Side-chain replacements in a minibinder against a But2 domain protein

The target is the ubiquitin 3 binding protein But2 C-terminal domain-containing protein from Didymosphaeriaceae, or possibly one domain of it: MYLPTFLILGLSATVSALPPTSRRACTSYRTVSDPGFYASASLPSADFPDDPPYFENQILEFQPSFTSTSTCTLFGNFERGFPVRVDGNAAPKLNVYQRHSSTDKKLVGTFAALELDEQGETTDIVSSPIATFKCQEGTVFEFEVALSGAGSWASVAFEEDAESGFSVLAC

The starting binder has 80 residues: QRLGGVDLDLLQPRARDFFLRFMAPFSPRIREALAERMAEELRRYAAEHGPGVPMRLREVLRFFRENFGLVAALEREERQ

Co-folded model of the target and the binder:
């Protein structure tokens, strides 16, 4: 008789079990690629007709672990004071593509220009979602400098570390 | 006009401007290493396109892409 009461108290652990949410059991994954990030681009101007449009894009690969119900989000995460190299006084905005093959890619989001101080270091913490996608093995993104205006050019370069860079959050 | 072993007249004006501005924040050691590699790249460019043909901005952009692994390695050493 009282054993059922004791088992009910033992099952009170179910009182602490909340309904699962899409954010529960999330894990963040860094790129398996080289941590050196470099992207640059130039657009032609009338003064230099031999300068065709040029893009040097950065490709990053990720290997998240996930379940059949997992959702993945690509983030840009940067700590305050993180050193970023640019060719001027501002980082460029980035167009972000998900690659499916060397000839098959889709624009999935953008990453806003990092705000830098006089020393080329980030002025604030950044945690920006870029794209949400169905988790898959061997996820590859391509980062392209977004330019407008004839004759413009820009570049951004940095070494990713444990706290700053691009990551995939698998939830 | 030269930076280390690099004859800046062998870069088109836009390419020269980008090269100098992008190089400026690097340490003297890193700038010297990159200048040495650019001098070699300019010799290859002249062999391919003819002596005195100035390198374009797109080639300078590609140069930094190809050499940023070296830059990152050198920066890691300087932080130790």
């Amino acid at each position: 008789m009282y054993l059922p009461t004791f088992l009910i108290l033992g099952l009170s652990a179910t009182v602490s079990a909340l309904p699962p949410t899409s954010r529960r059991a999330c894990t963040s994954y860094r790129t398996v690629s080289d941590p050196g990030f470099y992207a640059s681009a130039s657009l032609p101007s009338a003064d230099f007709p031999d300068d065709p449009p040029y893009f040097e894009n950065q490709i990053l690969e990720f290997q998240p672990s996930f379940t059949s119900t997992s959702t993945c989000t690509l983030f840009g995460n940067f700590e305050r004071g993180f050193p970023v190299r640019v060719d001027g006084n501002a980082a460029p905005k980035l167009n972000v593509y998900q690659r499916h093959s060397s000839t098959d890619k889709k624009l999935v989001g953008t990453f806003a220009a990092l705000e830098l101080d006089e020393q080329g270091e980030t002025t604030d913490i950044v945690s920006s979602p870029i794209a949400t996608f169905k988790c898959q093995e061997g996820t590859v993104f391509e980062f392209e400098v977004a330019l407008s205006g004839a004759g413009s050019w820009a570049s951004v370069a940095f070494e990713e570390d444990a706290e700053s860079g691009f990551s995939v959050l698998a939830c | 006009q030269r930076l280390g072993g690099v004859d800046l007249d062998l870069l088109q004006p836009r390419a020269r401007d980008f090269f100098l501005r992008f190089m400026a924040p690097f340490s003297p050691r890193i700038r010297e290493a990159l200048a040495e590699r650019m001098a070699e790249e300019l010799r290859r460019y002249a062999a391919e396109h003819g002596p005195g043909v100035p390198m374009r901005l797109r080639e300078v952009l590609r140069f930094f892409r190809e050499n940023f692994g070296l830059v990152a390695a050198l920066e890691r050493e300087e932080r130790q």

The site is a surface of β-strands and adjoining loops, where the target's aromatic Tyr38, Tyr54 and Trp153 lie among charged residues such as Glu56, Arg85, Asp87 and Glu159. The binder meets it mainly through helices 1 and 3. Every structure and binding outcome here comes from computation rather than experiment.

The first variant, R58S, shortens an arginine in binder helix 3 that rests against target Tyr54. With this replacement, predicted affinity holds about steady. Ser58 keeps the tyrosine contact and hydrogen-bonds to target Asp51, but with no clear advantage the starting design stays.

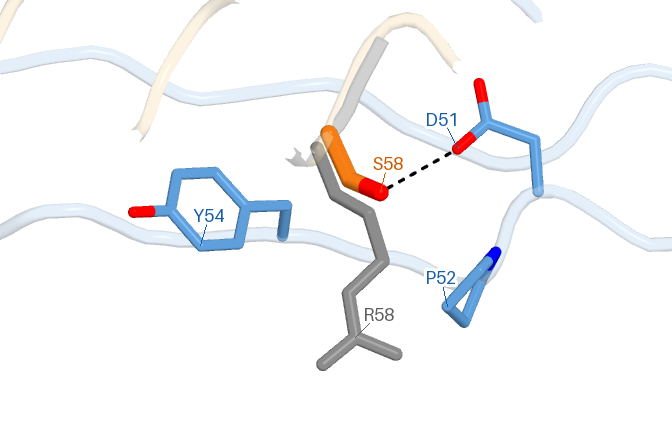
R58S near target Asp51, Pro52 and Tyr54, with the old side chain gray, the new one orange and target residues blue. Only one of the repeated predictions is pictured each time, with dashes for its possible hydrogen bonds; the description keeps to bonds found in a majority of the models.

F64Y adds a hydroxyl to a helix 3 ring that lies against target Tyr38. Introducing it is predicted to lower binding sharply. The variant cannot be placed reliably on the target; perhaps the hydroxyl finds neither room nor a hydrogen-bond partner.

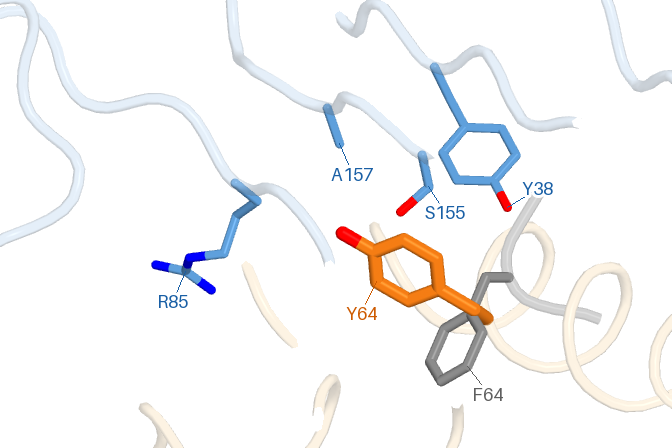
F64Y with target Tyr38, Arg85, Ser155 and Ala157.

P25D replaces a binder loop proline that only grazes target Arg85. Given this change, binding is expected to diminish. No dependable arrangement emerges, and so slight a contact explains little, although proline's rigidity may help shape the loop.

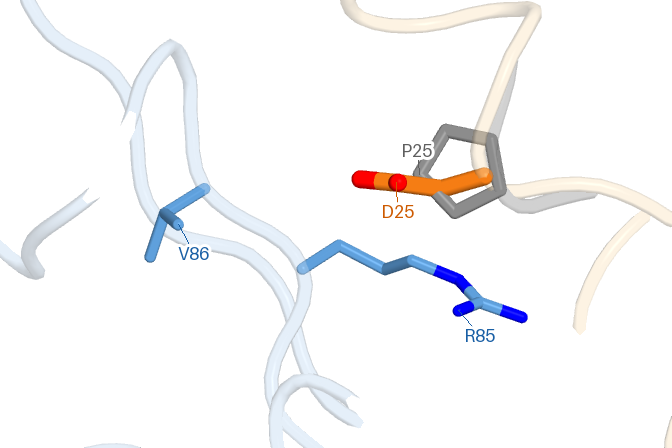
P25D beside target Arg85 and Val86.

R76T exchanges a helix 3 arginine that forms a salt bridge with target Glu159. Introduced into the starting design, it produces a large loss in predicted binding. The binder's placement becomes uncertain, possibly because short, neutral threonine leaves that glutamate without a positive partner.

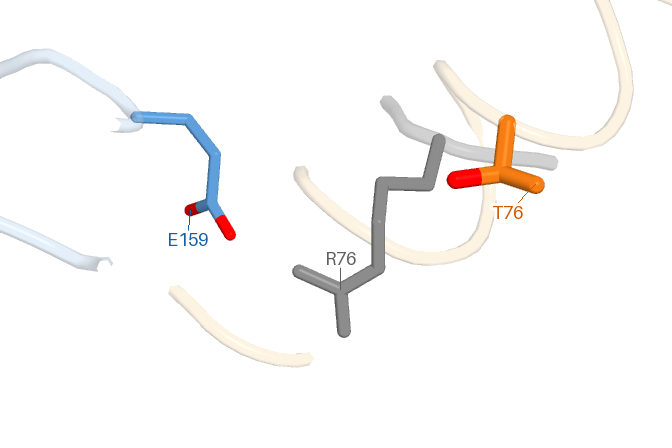
R76T and target Glu159.

F18W enlarges a helix 1 ring that touches target Asp87, Trp153 and Ser155. Upon this replacement, the complex is predicted to form far less readily. Its geometry is unresolved, but the larger indole plausibly crowds the surface around Trp153.

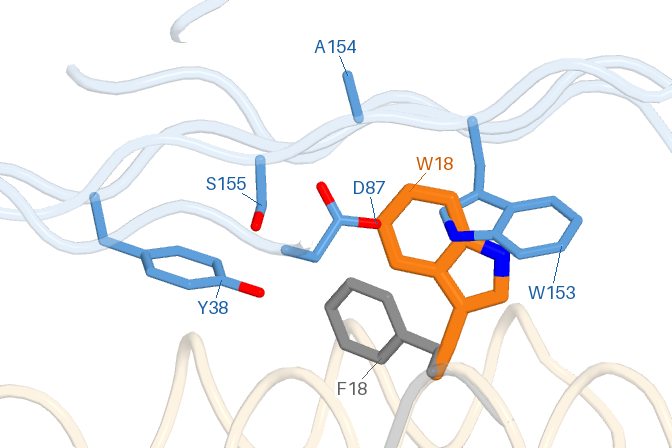
F18W laid onto the earlier design's pose, with target Tyr38, Asp87, Trp153 and Ser155.

Q12S shortens a binder loop glutamine that brushes target Phe48 and Asp51. Following this change, the binder is expected to bind less tightly. There is no trustworthy structure to inspect, and the marginal original contacts offer no clear explanation.

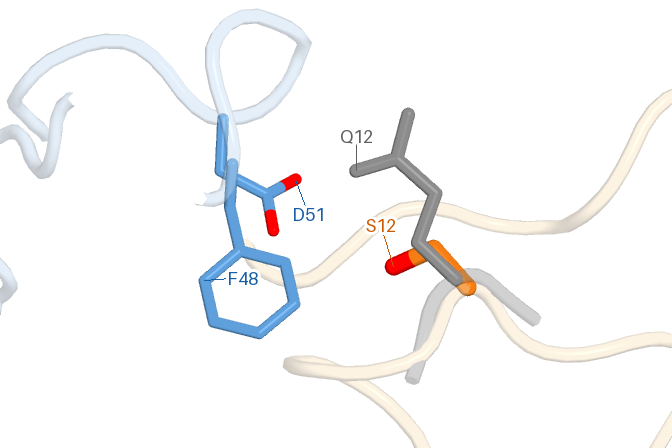
Q12S near target Phe48 and Asp51.

F64V puts a small branched side chain in place of the binder ring adjoining target Tyr38. Computed affinity falls, and no reliable binding mode is found. Since tyrosine also fares poorly, the position seems to suit both the size and the nonpolar edge of phenylalanine.

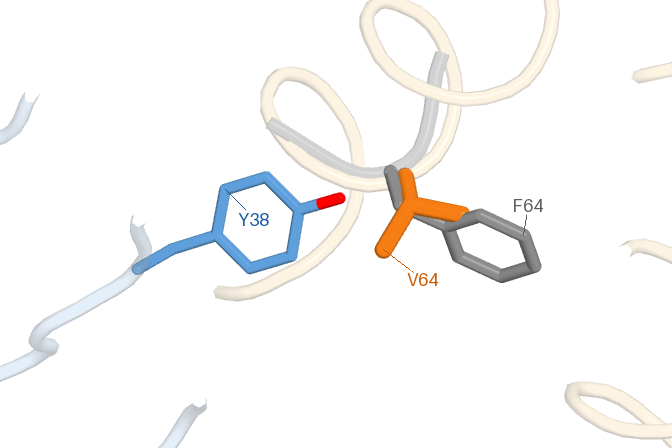
F64V and target Tyr38.

F18A cuts the helix 1 ring touching target Asp87, Trp153 and Ser155 back to a methyl group. Introducing it is predicted to raise binding, and this becomes the best design so far. Ala18 still touches Trp153, while binder Gln12 gains a hydrogen bond to target Asp51 and binder Arg14 gains one to the backbone of target Gly151. The improvement comes despite lost salt bridges from binder Arg21 and Arg76. Taken with F18W, it suggests that less bulk here lets helix 1 settle more favorably.

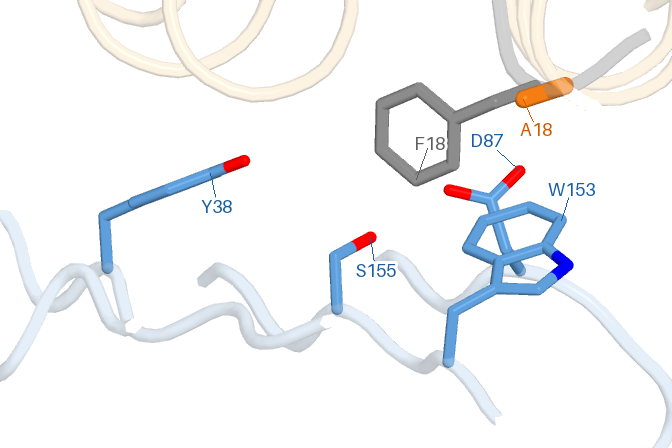
F18A with target Tyr38, Asp87, Trp153 and Ser155.

R14A removes a helix 1 side chain that touches target Ser45 and hydrogen-bonds to the target backbone at Leu43 and Gly151. Given this replacement, the model expects greatly diminished binding and cannot position the binder with confidence. Arginine probably anchors these loops through a reach and hydrogen-bonding capacity that alanine lacks.

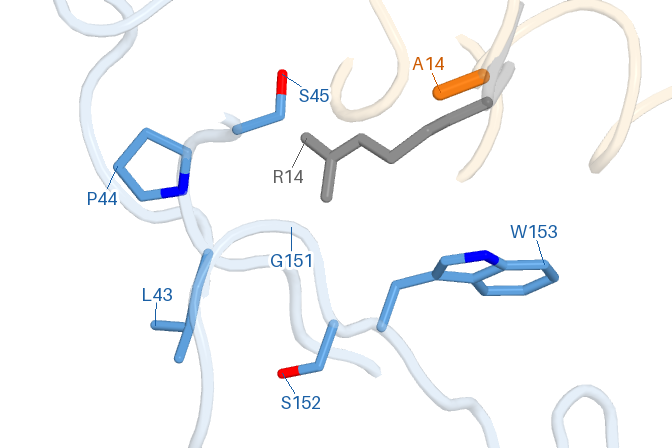
R14A with target Leu43, Ser45, Gly151 and Trp153.

R58S is now tried alongside Ala18, in a design where binder Arg58 contacts target Pro52 and Tyr54. Introduced into the best design so far, it produces a predicted gain in binding and is carried forward. Ser58 retains only the Tyr54 contact, so the contacts do not explain the gain. The same replacement was neutral earlier, showing that an effect can depend on the surrounding sequence.

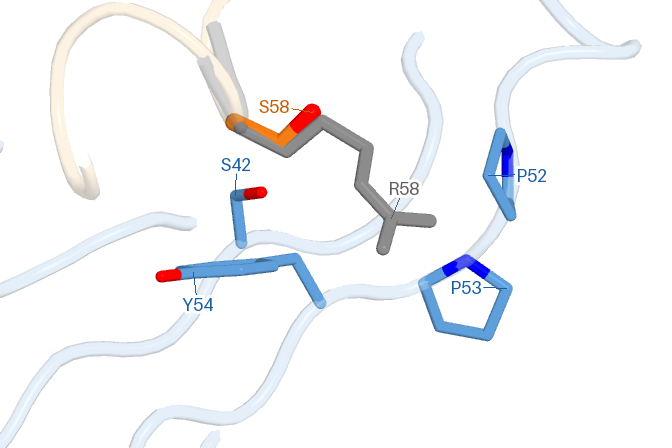
R58S with target Ser42, Pro52, Pro53 and Tyr54.

R65L replaces a helix 3 arginine that lies along target Tyr38 and forms a salt bridge with target Glu56. Upon this change, the modelled complex forms far less readily. The binder shifts, and Leu65 meets target Pro83 instead. The charge pair may help hold helix 3 in register.

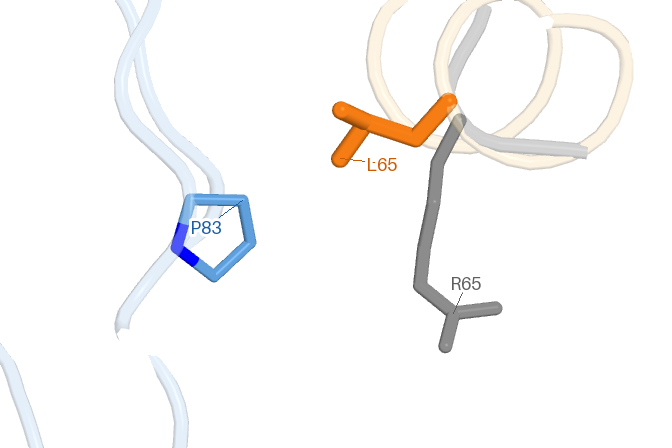
R65L near target Pro83, with the old binder laid onto the new pose.

A72R lengthens a helix 3 residue that has no consistent target contact in the best design so far. Following it, the binder is predicted to bind more tightly, and the replacement is kept. Arg72 forms salt bridges with target Asp34 and Glu159 and touches target Gly36, while binder Phe22 gains contacts with target Trp153 and Ser155. The likely benefit is a positive charge that reaches an acidic patch alanine cannot engage.

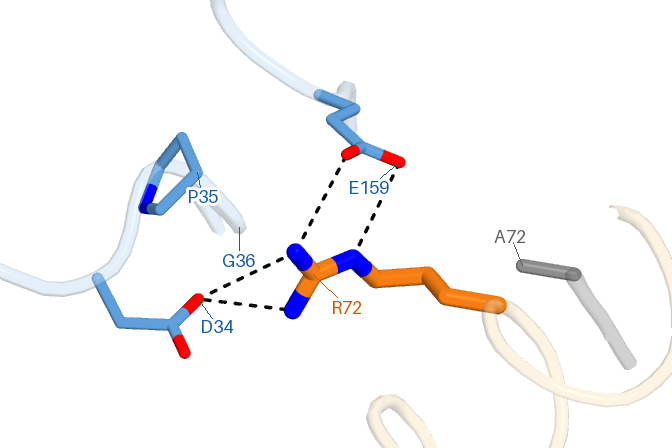
A72R with target Asp34, Pro35, Gly36 and Glu159.

F26I changes a binder loop residue in faint contact with target Arg85. Through this replacement, predicted affinity falls. Ile26 is just as peripheral, but binder Gln12 loses its hydrogen bond to target Asp51, and binder Phe22 loses contact with target Asp87 and Trp153. Other contacts appear, so the cost may lie in a less favorable overall fit.

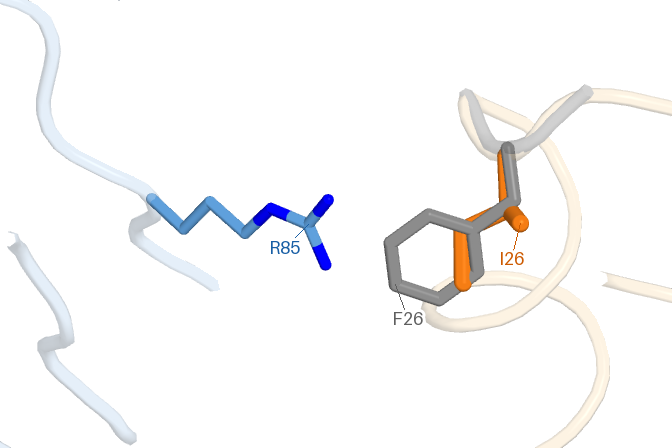
F26I beside target Arg85.

R65L is next made with Arg72 present, again replacing the binder arginine that contacts target Tyr38 and pairs with target Glu56. Introducing it is expected to lower binding greatly. This time leucine stays against both residues, with a backbone hydrogen bond to Tyr38, but it cannot form the salt bridge. The two results suggest that nonpolar contact is no substitute for charge here.

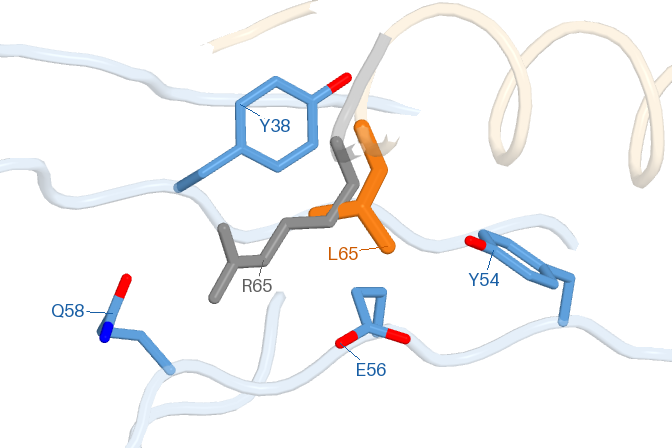
R65L with target Tyr38, Tyr54, Glu56 and Gln58.

R62F substitutes a ring for a helix 3 arginine resting on target Tyr54. Given this replacement, expected binding is essentially unaltered, and the best design so far stands. Phe62 only skims target Tyr54 and Glu56. Elsewhere, a new salt bridge from binder Arg14 to target Asp51 may offset contacts lost by binder Gln12 and Phe22.

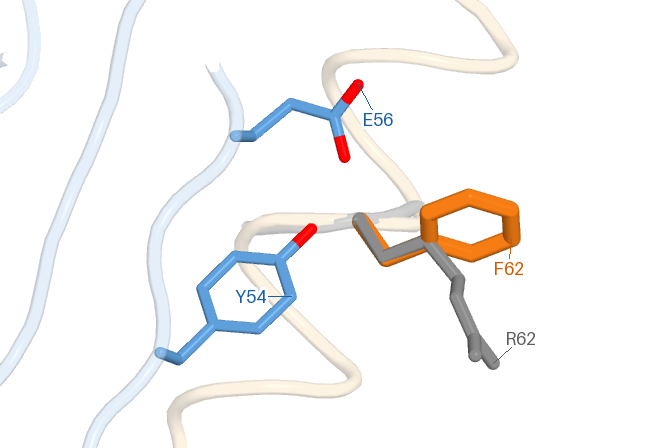
R62F near target Tyr54 and Glu56.

R72S shortens the binder arginine that bridges target Asp34 and Glu159. Introduced into the best design so far, it produces a loss in computed binding. Ser72 makes no lasting contact, and binder Phe22 loses its contacts with target Asp87, Trp153 and Ser155. Like alanine, serine presumably lacks the length and charge this position calls for.

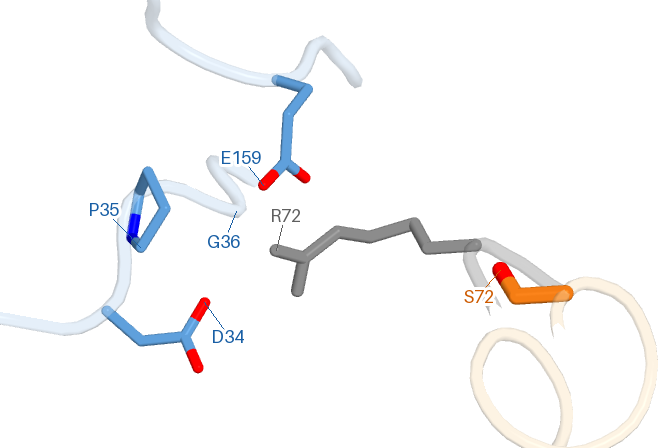
R72S with target Asp34, Pro35, Gly36 and Glu159.

The best design overall is F18A+R58S+A72R, which has a confidently modelled interface and is predicted to bind far better than the start: QRLGGVDLDLLQPRARDAFLRFMAPFSPRIREALAERMAEELRRYAAEHGPGVPMRLSEVLRFFRENFGLVRALEREERQ

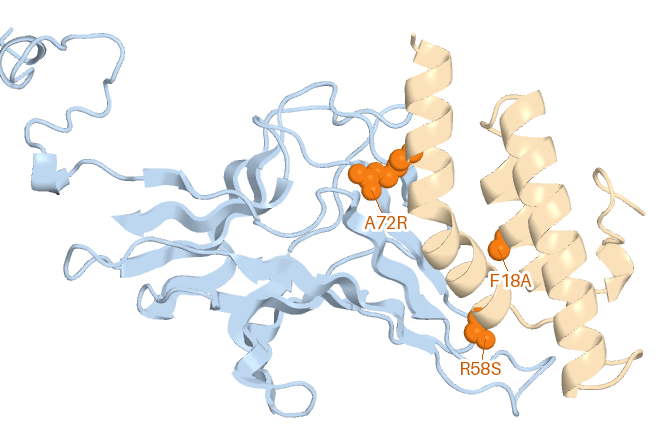
The final complex, with the target pale blue, the binder pale orange and the side chains changed by F18A+R58S+A72R as orange spheres.

The predictions favor a binder that combines nonpolar contact with well-placed arginines. On binder helix 3, Leu57, Leu61, Phe64 and Phe68 cover the surface around target Tyr38, Tyr54 and Trp153, although of these only Phe64 was varied. Binder Arg65 pairs with target Glu56, and binder Arg72 with target Asp34 and Glu159. On helix 1, Arg14 hydrogen-bonds to the backbone of the target's loops. Small side chains are favored at binder position 18, beside target Trp153, and, once Ala18 is present, at position 58.

The predictions disfavor bulk at binder position 18, tyrosine or valine at 64, and shorter neutral side chains in place of the arginines at 14, 65 and 72 or, at least in the starting design, 76. They also favor keeping binder Gln12, Pro25 and Phe26, loop residues whose replacement is costly even when they scarcely reach the target.